The target is the outer membrane protein beta-barrel domain-containing protein from Bacteroidota.

Target sequence: MRLIFICISLLITTCVHAQDTLPFLEIKPAIGVTWITVKPTVSVMAFHQFTPKFSIASHSMLSFLLFRNFPQEYIKTNYNYALTQKLGIGYSLYGPKGKTRHTILIMGGIKYTAFSETLDNPELEKITTATHRITPDYGLMYDLSLGTKKRTFDARLYFPFYPIRYYPLGTVSNIGYLELGLGFKLNRRR

Starting binder, a 66-residue minibinder: QSLLEEFVENLEKAKSPELIRSVAERYSVLYHEKAYKEGLPKEEREEVEKILREVGQDPEEFFAGM

Co-folded model of the target and the binder:
């Protein structure tokens, strides 16, 4: 009887500690990589948990090509980057020890892509292409938050619902990504 | 100089099938951007399709996604 009561009390106490003071705002800077093209990313997410289960989020990201210095086909990348802004709604579940928060978000927004290449074959006139497009970007995001009441370590995955590709060469596409970052909670006293 | 004139000029300079394909791939991007910004008249599209068939390139691949 006493051991079972102690275990139940510890479990309840752990669950109570997992329930932070609500509502809270969390600022979540991260770095990451895209899939397929393997472009580095930097991002910030503003994450607002307004009930134990429900949240809203704003996610801003820059993805860009680090230099590729392989002289094949006489192609030079002049610039290749994308800026995305997404908003979303999340549903959260918590681990049994109260140190983990699992949030699934439906995210939607826009992506600005800027991509320019020059074909500089000696046998041809130079051909420079440039693509500047605003396209929709929407999908499913998973956020794993680990840590203390004020700070978290975050891992995020993003899965676009439709990988939109501008034909040809796939110069604009919606692709998934992986992020690792930190979360900083901005709690109000109430 | 129009985009069509540039395309033809580079195709005339392309001396191998590999270069022809490279030129076609690049002008496919340029024509997609033109269509996005200002539209592409049917007459111009038909001329491009004719040129693509003459050089052994697939117009459906070139204009895919339009």
């Amino acid at each position: 009887m006493r051991l079972i009561f102690i275990c139940i009390s510890l479990l309840i106490t752990t669950c109570v500690h997992a329930q932070d003071t609500l509502p809270f705002l969390e600022i979540k800077p991260a770095i990451g990589v895209t899939w397929i093209t393997v472009k580095p990313t930097v991002s910030v997410m503003a994450f607002h948990q307004f009930t134990p289960k429900f949240s809203i989020a704003s996610h801003s990201m820059l993805s860009f090509l680090l230099f590729r210095n392989f002289p094949q086909e006489y192609i030079k990348t002049n610039y290749n980057y994308a800026l995305t802004q997404k908003l979303g709604i999340g549903y959260s579940l918590y681990g049994p020890k109260g140190k983990t928060r699992h949030t699934i978000l439906i995210m939607g927004g826009i992506k600005y892509t800027a991509f320019s290449e020059t074909l500089d074959n000696p046998e041809l006139e130079k051909i420079t292409t440039a693509t500047h497009r605003i396209t929709p970007d929407y999908g499913l995001m998973y956020d794993l938050s680990l840590g203390t009441k004020k700070r978290t370590f975050d891992a995020r995955l993003y899965f676009p619902f439709y990988p939109i590709r501008y034909y040809p060469l796939g110069t604009v596409s919606n692709i998934g990504y992986l992020e690792l970052g930190l979360g900083f909670k901005l709690n109000r006293r109430r | 100089q129009s985009l069509l004139e540039e395309f033809v000029e580079n195709l005339e300079k392309a001396k191998s099938p590999e270069l022809i394909r490279s030129v076609a791939e690049r002008y496919s991007v340029l024509y997609h951007e033109k269509a996005y910004k200002e539209g592409l008249p049917k007459e111009e599209r038909e001329e491009v399709e004719k040129i693509l068939r003459e050089v052994g390139q697939d117009p459906e691949e070139f204009f895919a996604g339009m």

All structures and all effects on binding given here are computed, the effects from a structure prediction model's scoring of the interface, and none has been measured.

The first mutant carries p.Arg26Tyr, in the binder's second helix. Arg26 packs on the target's Ile75, Leu119, Ile127 and Thr129 and forms a salt bridge with its Glu117. Binding of the binder after p.Arg26Tyr is predicted to be far worse than that of the working design, which stays as it was. The model finds no reliable placement for Tyr26, so its contacts cannot be read. A plausible reason is that the tyrosine gives up the charge that pairs with Glu117.

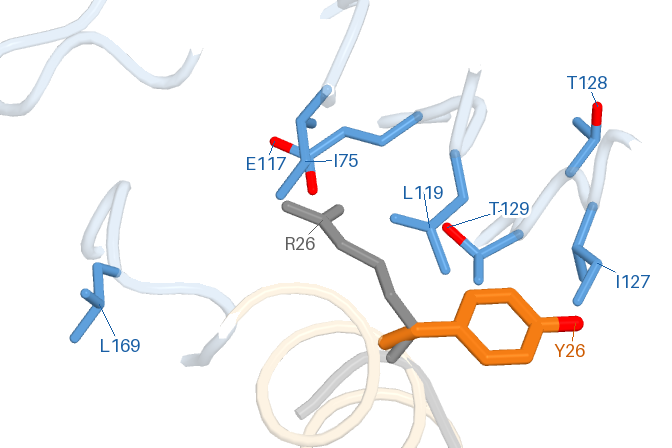
Close-up of p.Arg26Tyr, with the old side chain in gray, the new one in orange and target residues, among them Ile75, Glu117, Leu119 and Ile127, in blue. Throughout, dashed lines are the polar contacts of just the one model drawn; a bond that most other predictions lack is treated as absent in the text.

The next mutation, p.Arg26Ile, falls at the same position and replaces the same arginine, with its salt bridge to the target's Glu117 and its packing on the residues around it. If the binder undergoes p.Arg26Ile, its complex with the target is predicted to form more readily, and isoleucine is carried forward. Ile26 packs on the target's Glu117, Leu119, Ile127 and Thr129. Elsewhere, the binder's Asn10 and Lys13 lose contacts, while Lys15, Glu18 and Leu19 gain some. The likely reason is that a nonpolar side chain suits a surface formed largely by Leu119 and Ile127, even at the cost of a salt bridge.

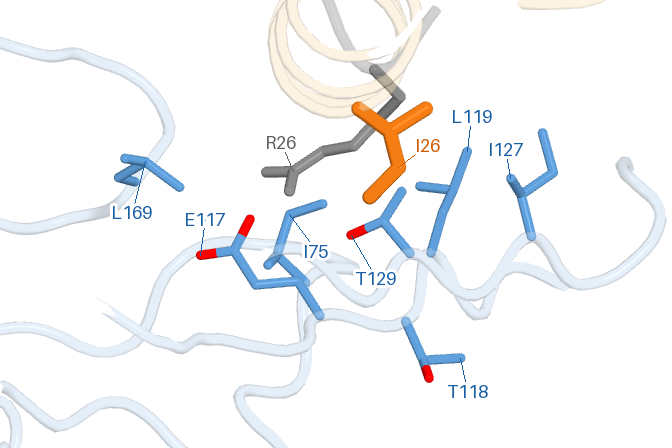
Close-up of p.Arg26Ile, with the target's Ile75, Glu117, Thr118, Leu119, Ile127, Thr129 and Leu169.

The following mutant combines p.Lys15Asn + p.Glu33Trp. Lys15, in a loop of the binder, packs on the target's Glu123; Glu33, in the second helix, hydrogen-bonds to Thr131 and forms a salt bridge with Arg133. With p.Lys15Asn + p.Glu33Trp, predicted binding comes out far weaker than for the working design, which is kept. Neither new side chain is placed with any certainty. Both mutations remove a charge that faces an opposite charge on the target, which may be the cause, though the pair cannot be separated.

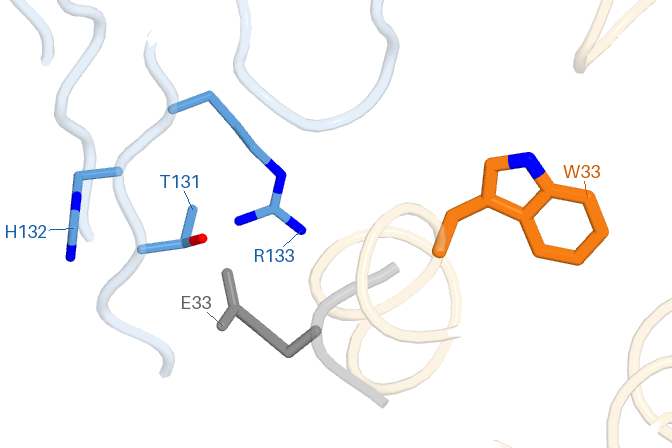
Close-up of p.Glu33Trp, laid onto the earlier design's pose, with the target's Thr131, His132 and Arg133.

A related mutant joins p.Lys15Asn + p.Glu33Tyr, so the same lysine and glutamate are replaced, with the same contacts to Glu123, Thr131 and Arg133 at stake. As far as binding the target goes, p.Lys15Asn + p.Glu33Tyr is predicted to be strongly detrimental, and the working design does not change. Again the model offers no dependable position for either residue. Tyrosine, though it carries a polar hydroxyl, has no negative charge to offer Arg133, which fits the result without proving it.

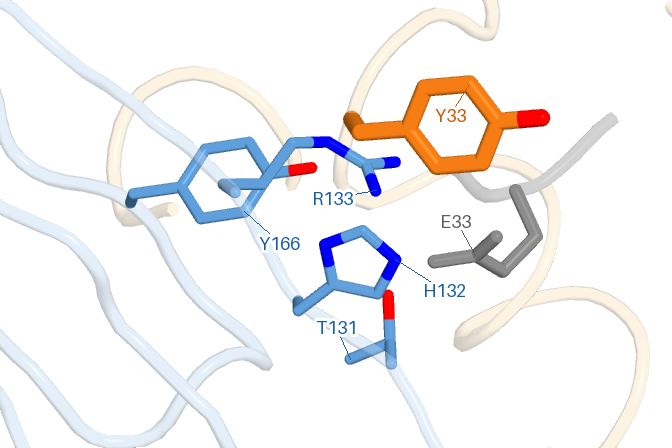
Close-up of p.Glu33Tyr, laid onto the earlier design's pose, with the target's Thr131, His132, Arg133 and Tyr166.

In the next mutant, p.Tyr36Lys changes a residue further along the second helix, where Tyr36 packs on the target's Arg133. The predicted call for p.Tyr36Lys is that it does next to nothing to binding, and the working design keeps its tyrosine. The side chain of Lys36 hydrogen-bonds to the backbone of the target's His132. The binder's Glu61 gains a contact with Tyr167, while His32 loses a backbone hydrogen bond to Arg133. Gains and losses may simply offset each other.

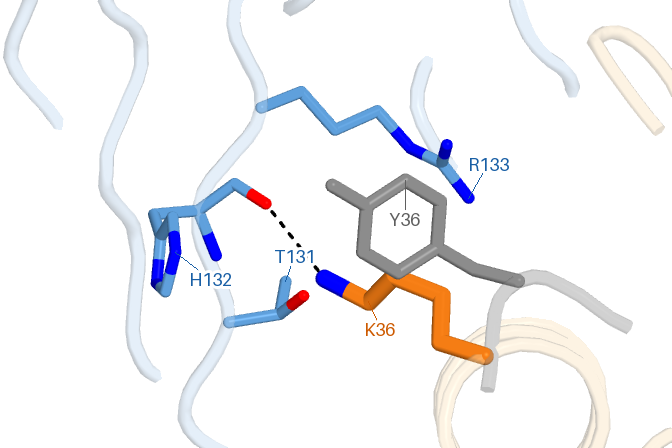
Close-up of p.Tyr36Lys, with the target's Thr131, His132 and Arg133.

Then comes p.Lys15Ala + p.Glu25Lys. Lys15 packs on the target's Glu123, and Glu25, in the second helix, packs on Gln72. Now, when it comes to p.Lys15Ala + p.Glu25Lys, predicted binding to the target gets much worse, and the mutant is set aside. No trustworthy contacts can be given for Ala15 or Lys25. Loss of the lysine's charge opposite Glu123 may contribute, but the share of each mutation is unknown.

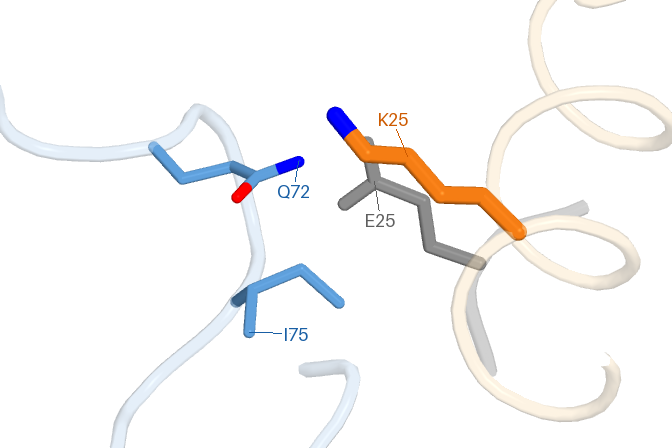
Close-up of p.Glu25Lys, laid onto the earlier design's pose, with the target's Gln72 and Ile75.

The mutant p.Glu33Pro + p.Tyr36His alters two residues on the same helix: Glu33, which bonds to the target's Thr131 and Arg133, and Tyr36, which packs on Arg133. Binding of the binder after p.Glu33Pro + p.Tyr36His is predicted to be worse than that of the working design, which remains in place. Neither Pro33 nor His36 holds a lasting contact with the target. Ser22 gains packing on Leu119, and His32 now bonds to Arg133 through its side chain rather than its backbone. Proline also fits poorly within a helix, so the loss may come from the helix as well as from the missing charge.

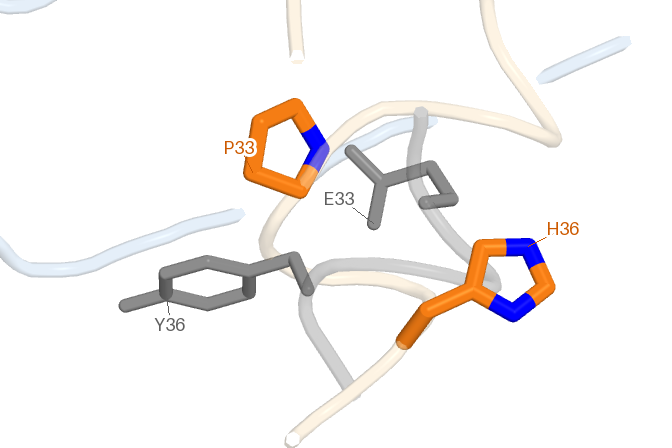
Close-up of p.Glu33Pro + p.Tyr36His, with the old binder laid onto the new pose and no target residue close enough to be drawn.

The next mutant pairs p.Glu25Leu + p.Tyr36Lys. Before the change, Glu25 packs on the target's Gln72 and Tyr36 on its Arg133. If the binder undergoes p.Glu25Leu + p.Tyr36Lys, its complex with the target is predicted to form more readily, and both mutations enter the working design. Leu25 packs on Gln72 and also on Pro168; Lys36 hydrogen-bonds to the backbone of His132, despite lying near the like-charged Arg133. Since p.Tyr36Lys alone made little difference earlier, the gain probably depends on Leu25, whose nonpolar side chain suits Pro168.

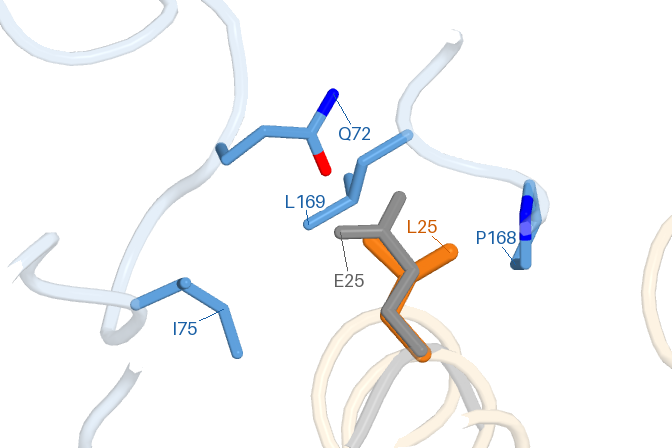
Close-up of p.Glu25Leu, with the target's Gln72, Ile75, Pro168 and Leu169.

The mutant p.Tyr31Trp + p.Met66Ala changes one residue in the second helix and the last residue of the chain. Neither Tyr31 nor Met66 has a lasting contact with the target. With p.Tyr31Trp + p.Met66Ala, predicted binding comes out stronger than for the working design, and both mutations are carried forward. Trp31 and Ala66 do not touch the target steadily either. The one contact gained is a hydrogen bond from the backbone of the binder's Gly65 to Arg133, next to the altered end of the chain; whether it accounts for the gain is unclear.

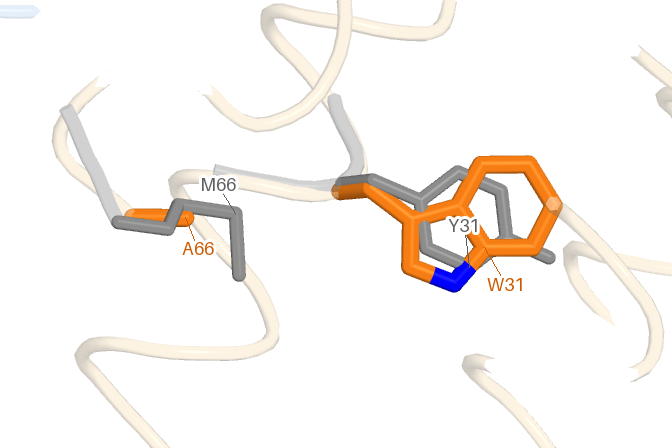
Close-up of p.Tyr31Trp + p.Met66Ala, with no target residue close enough to be drawn.

Next, p.Tyr27Met replaces a second-helix tyrosine that packs on the target's Ile127. As far as binding the target goes, p.Tyr27Met is predicted to be severely detrimental, and Tyr27 is retained. Where Met27 would sit is too uncertain for its contacts to be described. Methionine is nonpolar but lacks an aromatic ring, so the ring may be what matters here.

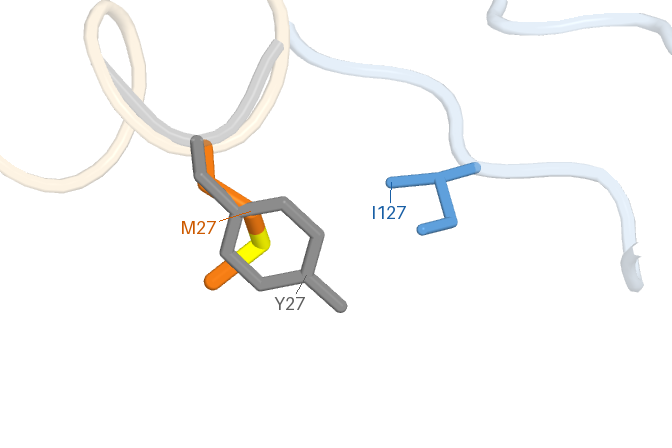
Close-up of p.Tyr27Met, laid onto the earlier design's pose, with the target's Ile127.

The mutant p.Glu33Gln + p.Glu61Leu replaces two glutamates. In the working design, Glu33 hydrogen-bonds to the target's Thr131 and packs on it, while Glu61, in the fourth helix, packs on Pro168. For p.Glu33Gln + p.Glu61Leu, the predicted call is a large reduction in binding, and neither mutation is kept. The side chain of Gln33 bonds to the backbone of Ala130 instead, and Leu61 has no steady contact. Val29 gains packing on Pro168, but Ser22 loses Tyr74 and Lys36 its bond to His132. Glutamine is close to glutamate in size but uncharged, so the missing charge may matter.

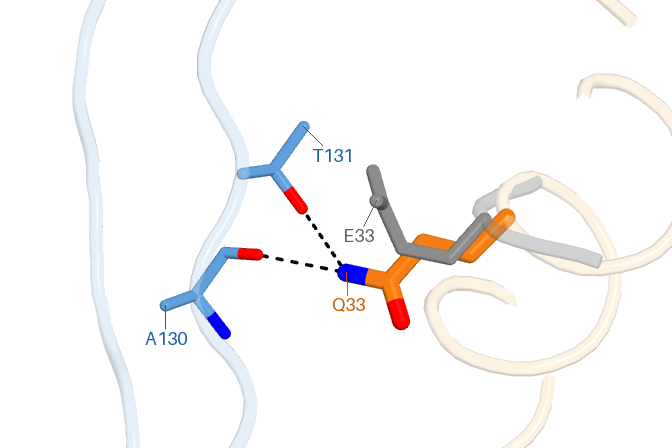
Close-up of p.Glu33Gln, with the target's Ala130 and Thr131.

The mutation p.Leu25Tyr returns to position 25, where Leu25 packs on the target's Gln72, Pro168 and Leu169. Now, when it comes to p.Leu25Tyr, predicted binding to the target gets worse, and leucine stays. Yet Tyr25 touches more of the target: it packs on Phe70, Gln72, Ile75, Glu117, Pro168 and Leu169 and hydrogen-bonds to Glu117 and Thr171. Meanwhile Ser28 loses Pro168, Val29 loses Thr131 and Gly65 loses its bond to Arg133. The bulkier side chain may disturb its neighbors more than its own contacts repay.

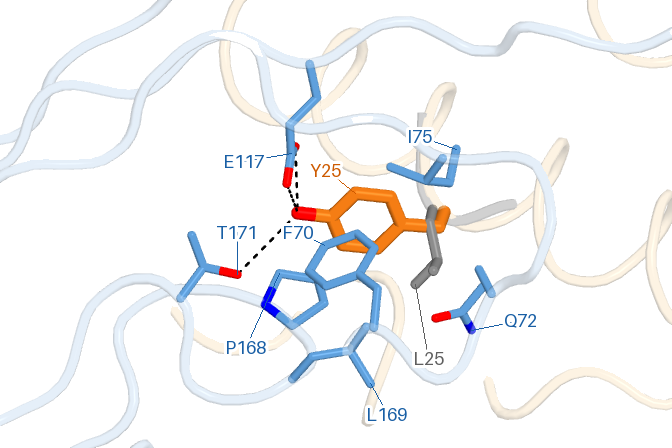
Close-up of p.Leu25Tyr, with the target's Phe70, Gln72, Ile75, Glu117, Pro168, Leu169 and Thr171.

In p.Lys36Glu, the residue replaced is the lysine whose side chain hydrogen-bonds to the backbone of the target's His132. Binding of the binder after p.Lys36Glu is predicted to be far worse than that of the working design, which keeps Lys36. Glu36 does form a salt bridge with Arg133, but the bond to His132 is gone, and Ser22 and Ile26 lose packing on Tyr74 and Ile75. The new salt bridge alone would suggest a gain, so the contacts explain the size of the drop only in part.

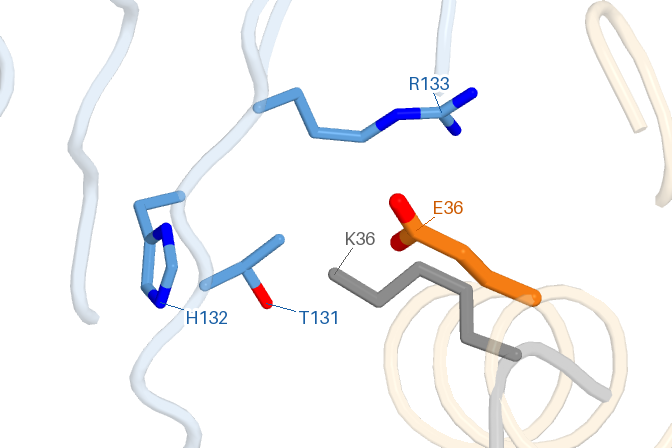
Close-up of p.Lys36Glu, with the target's Thr131, His132 and Arg133.

The mutant p.Ser16Thr + p.Tyr27Val touches a loop residue, Ser16, which makes only slight contact with the target's Tyr74, and again Tyr27, which packs on Ile127. If the binder undergoes p.Ser16Thr + p.Tyr27Val, its complex with the target is predicted to form far less readily, and the working design stands. The model cannot settle where either new residue lies. Valine is smaller than tyrosine and has no ring, a likely but unisolated cause.

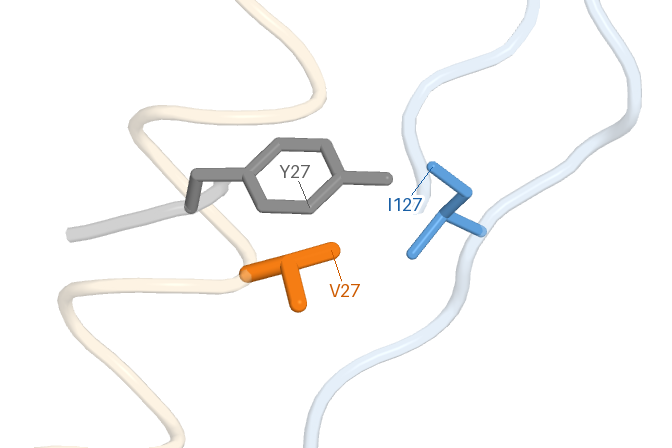
Close-up of p.Tyr27Val, laid onto the earlier design's pose, with the target's Ile127.

The next mutant carries p.Ser22Tyr + p.Val29Ile, both in the second helix. Ser22 packs on the target's Tyr74 and Ile75, and Val29 on Phe115, Thr129 and Thr131. With p.Ser22Tyr + p.Val29Ile, predicted binding comes out far weaker than for the working design, and both mutations are dropped. Tyr22 keeps its contacts and adds Gln72, and Ile29 keeps all of its own. However, backbone hydrogen bonds from Ala64 to Tyr167 and from Gly65 to Arg133 disappear. Both new side chains are larger, and crowding may be the reason.

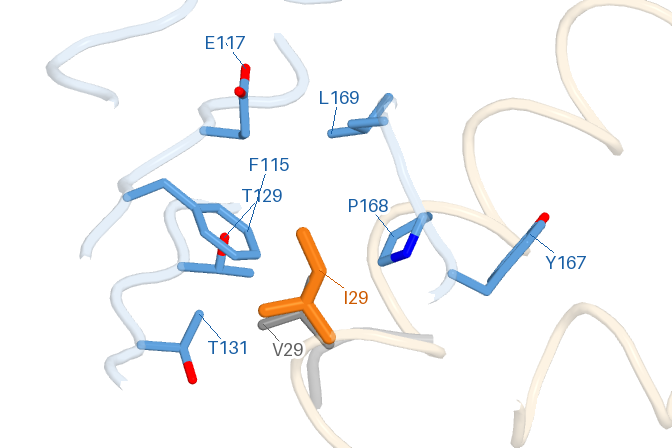
Close-up of p.Val29Ile, with the target's Phe115, Glu117, Thr129, Thr131, Tyr167, Pro168 and Leu169.

The mutant p.Ser22Met + p.Val29Gly changes the same two positions, with the same packing on Tyr74 and Ile75 and on Phe115, Thr129 and Thr131 beforehand. As far as binding the target goes, p.Ser22Met + p.Val29Gly is predicted to be strongly detrimental, and neither mutation is adopted. Met22 still packs on Tyr74 and Ile75, but Gly29 makes only faint contact with the target. His32 and Leu30 gain contacts, while Leu19 and Ile26 each lose one. Glycine has no side chain to pack with, which probably contributes.

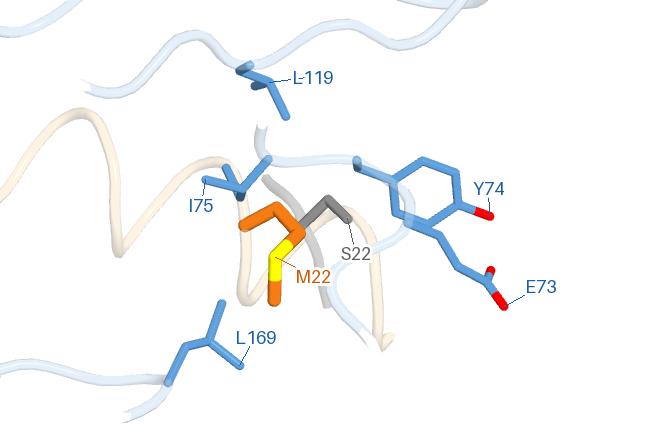
Close-up of p.Ser22Met, with the target's Glu73, Tyr74, Ile75, Leu119 and Leu169.

The best design overall is therefore the one carrying p.Glu25Leu + p.Arg26Ile + p.Tyr31Trp + p.Tyr36Lys + p.Met66Ala, and it is predicted to bind far more strongly than the starting binder.

Final binder: QSLLEEFVENLEKAKSPELIRSVALIYSVLWHEKAKKEGLPKEEREEVEKILREVGQDPEEFFAGA

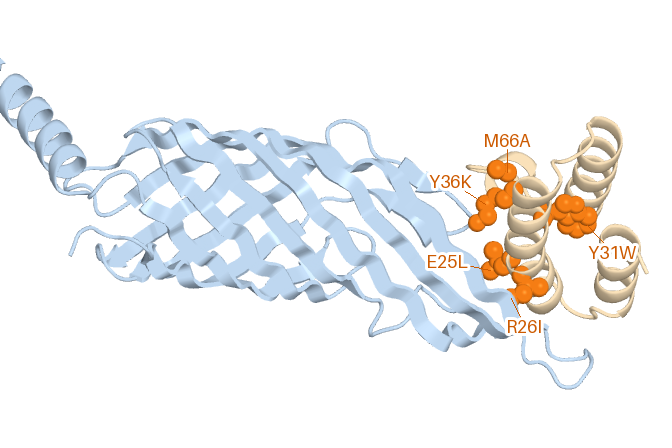
The whole final complex, with the target in pale blue, the binder in pale orange and the side chains that differ from the start as orange spheres.

What this target wants, as far as the predictions show, is a second helix with a nonpolar center and well-placed polar groups toward its end. At position 26 they favor isoleucine, against the target's Leu119 and Ile127, over arginine and, by a wide margin, over tyrosine. At position 27 they favor tyrosine on Ile127; methionine fails there alone, and valine fails alongside a second mutation. Position 25 appears to suit a nonpolar side chain of moderate size near Pro168: leucine does better than tyrosine, while the evidence against glutamate and lysine comes from paired mutations. Position 33 seems to need glutamate near Thr131 and Arg133, since tryptophan, tyrosine, proline and glutamine all accompany losses, though never as the only mutation. At position 36, lysine or tyrosine is tolerated, but glutamate is best avoided, even though it can pair with Arg133. Serine at 22 and valine at 29 are the safer choices, although their replacements were only tried together. The benefit linked to positions 31 and 66 has no clear explanation in the contacts and is a weak basis for a rule. More broadly, the predictions favor keeping the helix's fit to the target over adding contacts at any one position.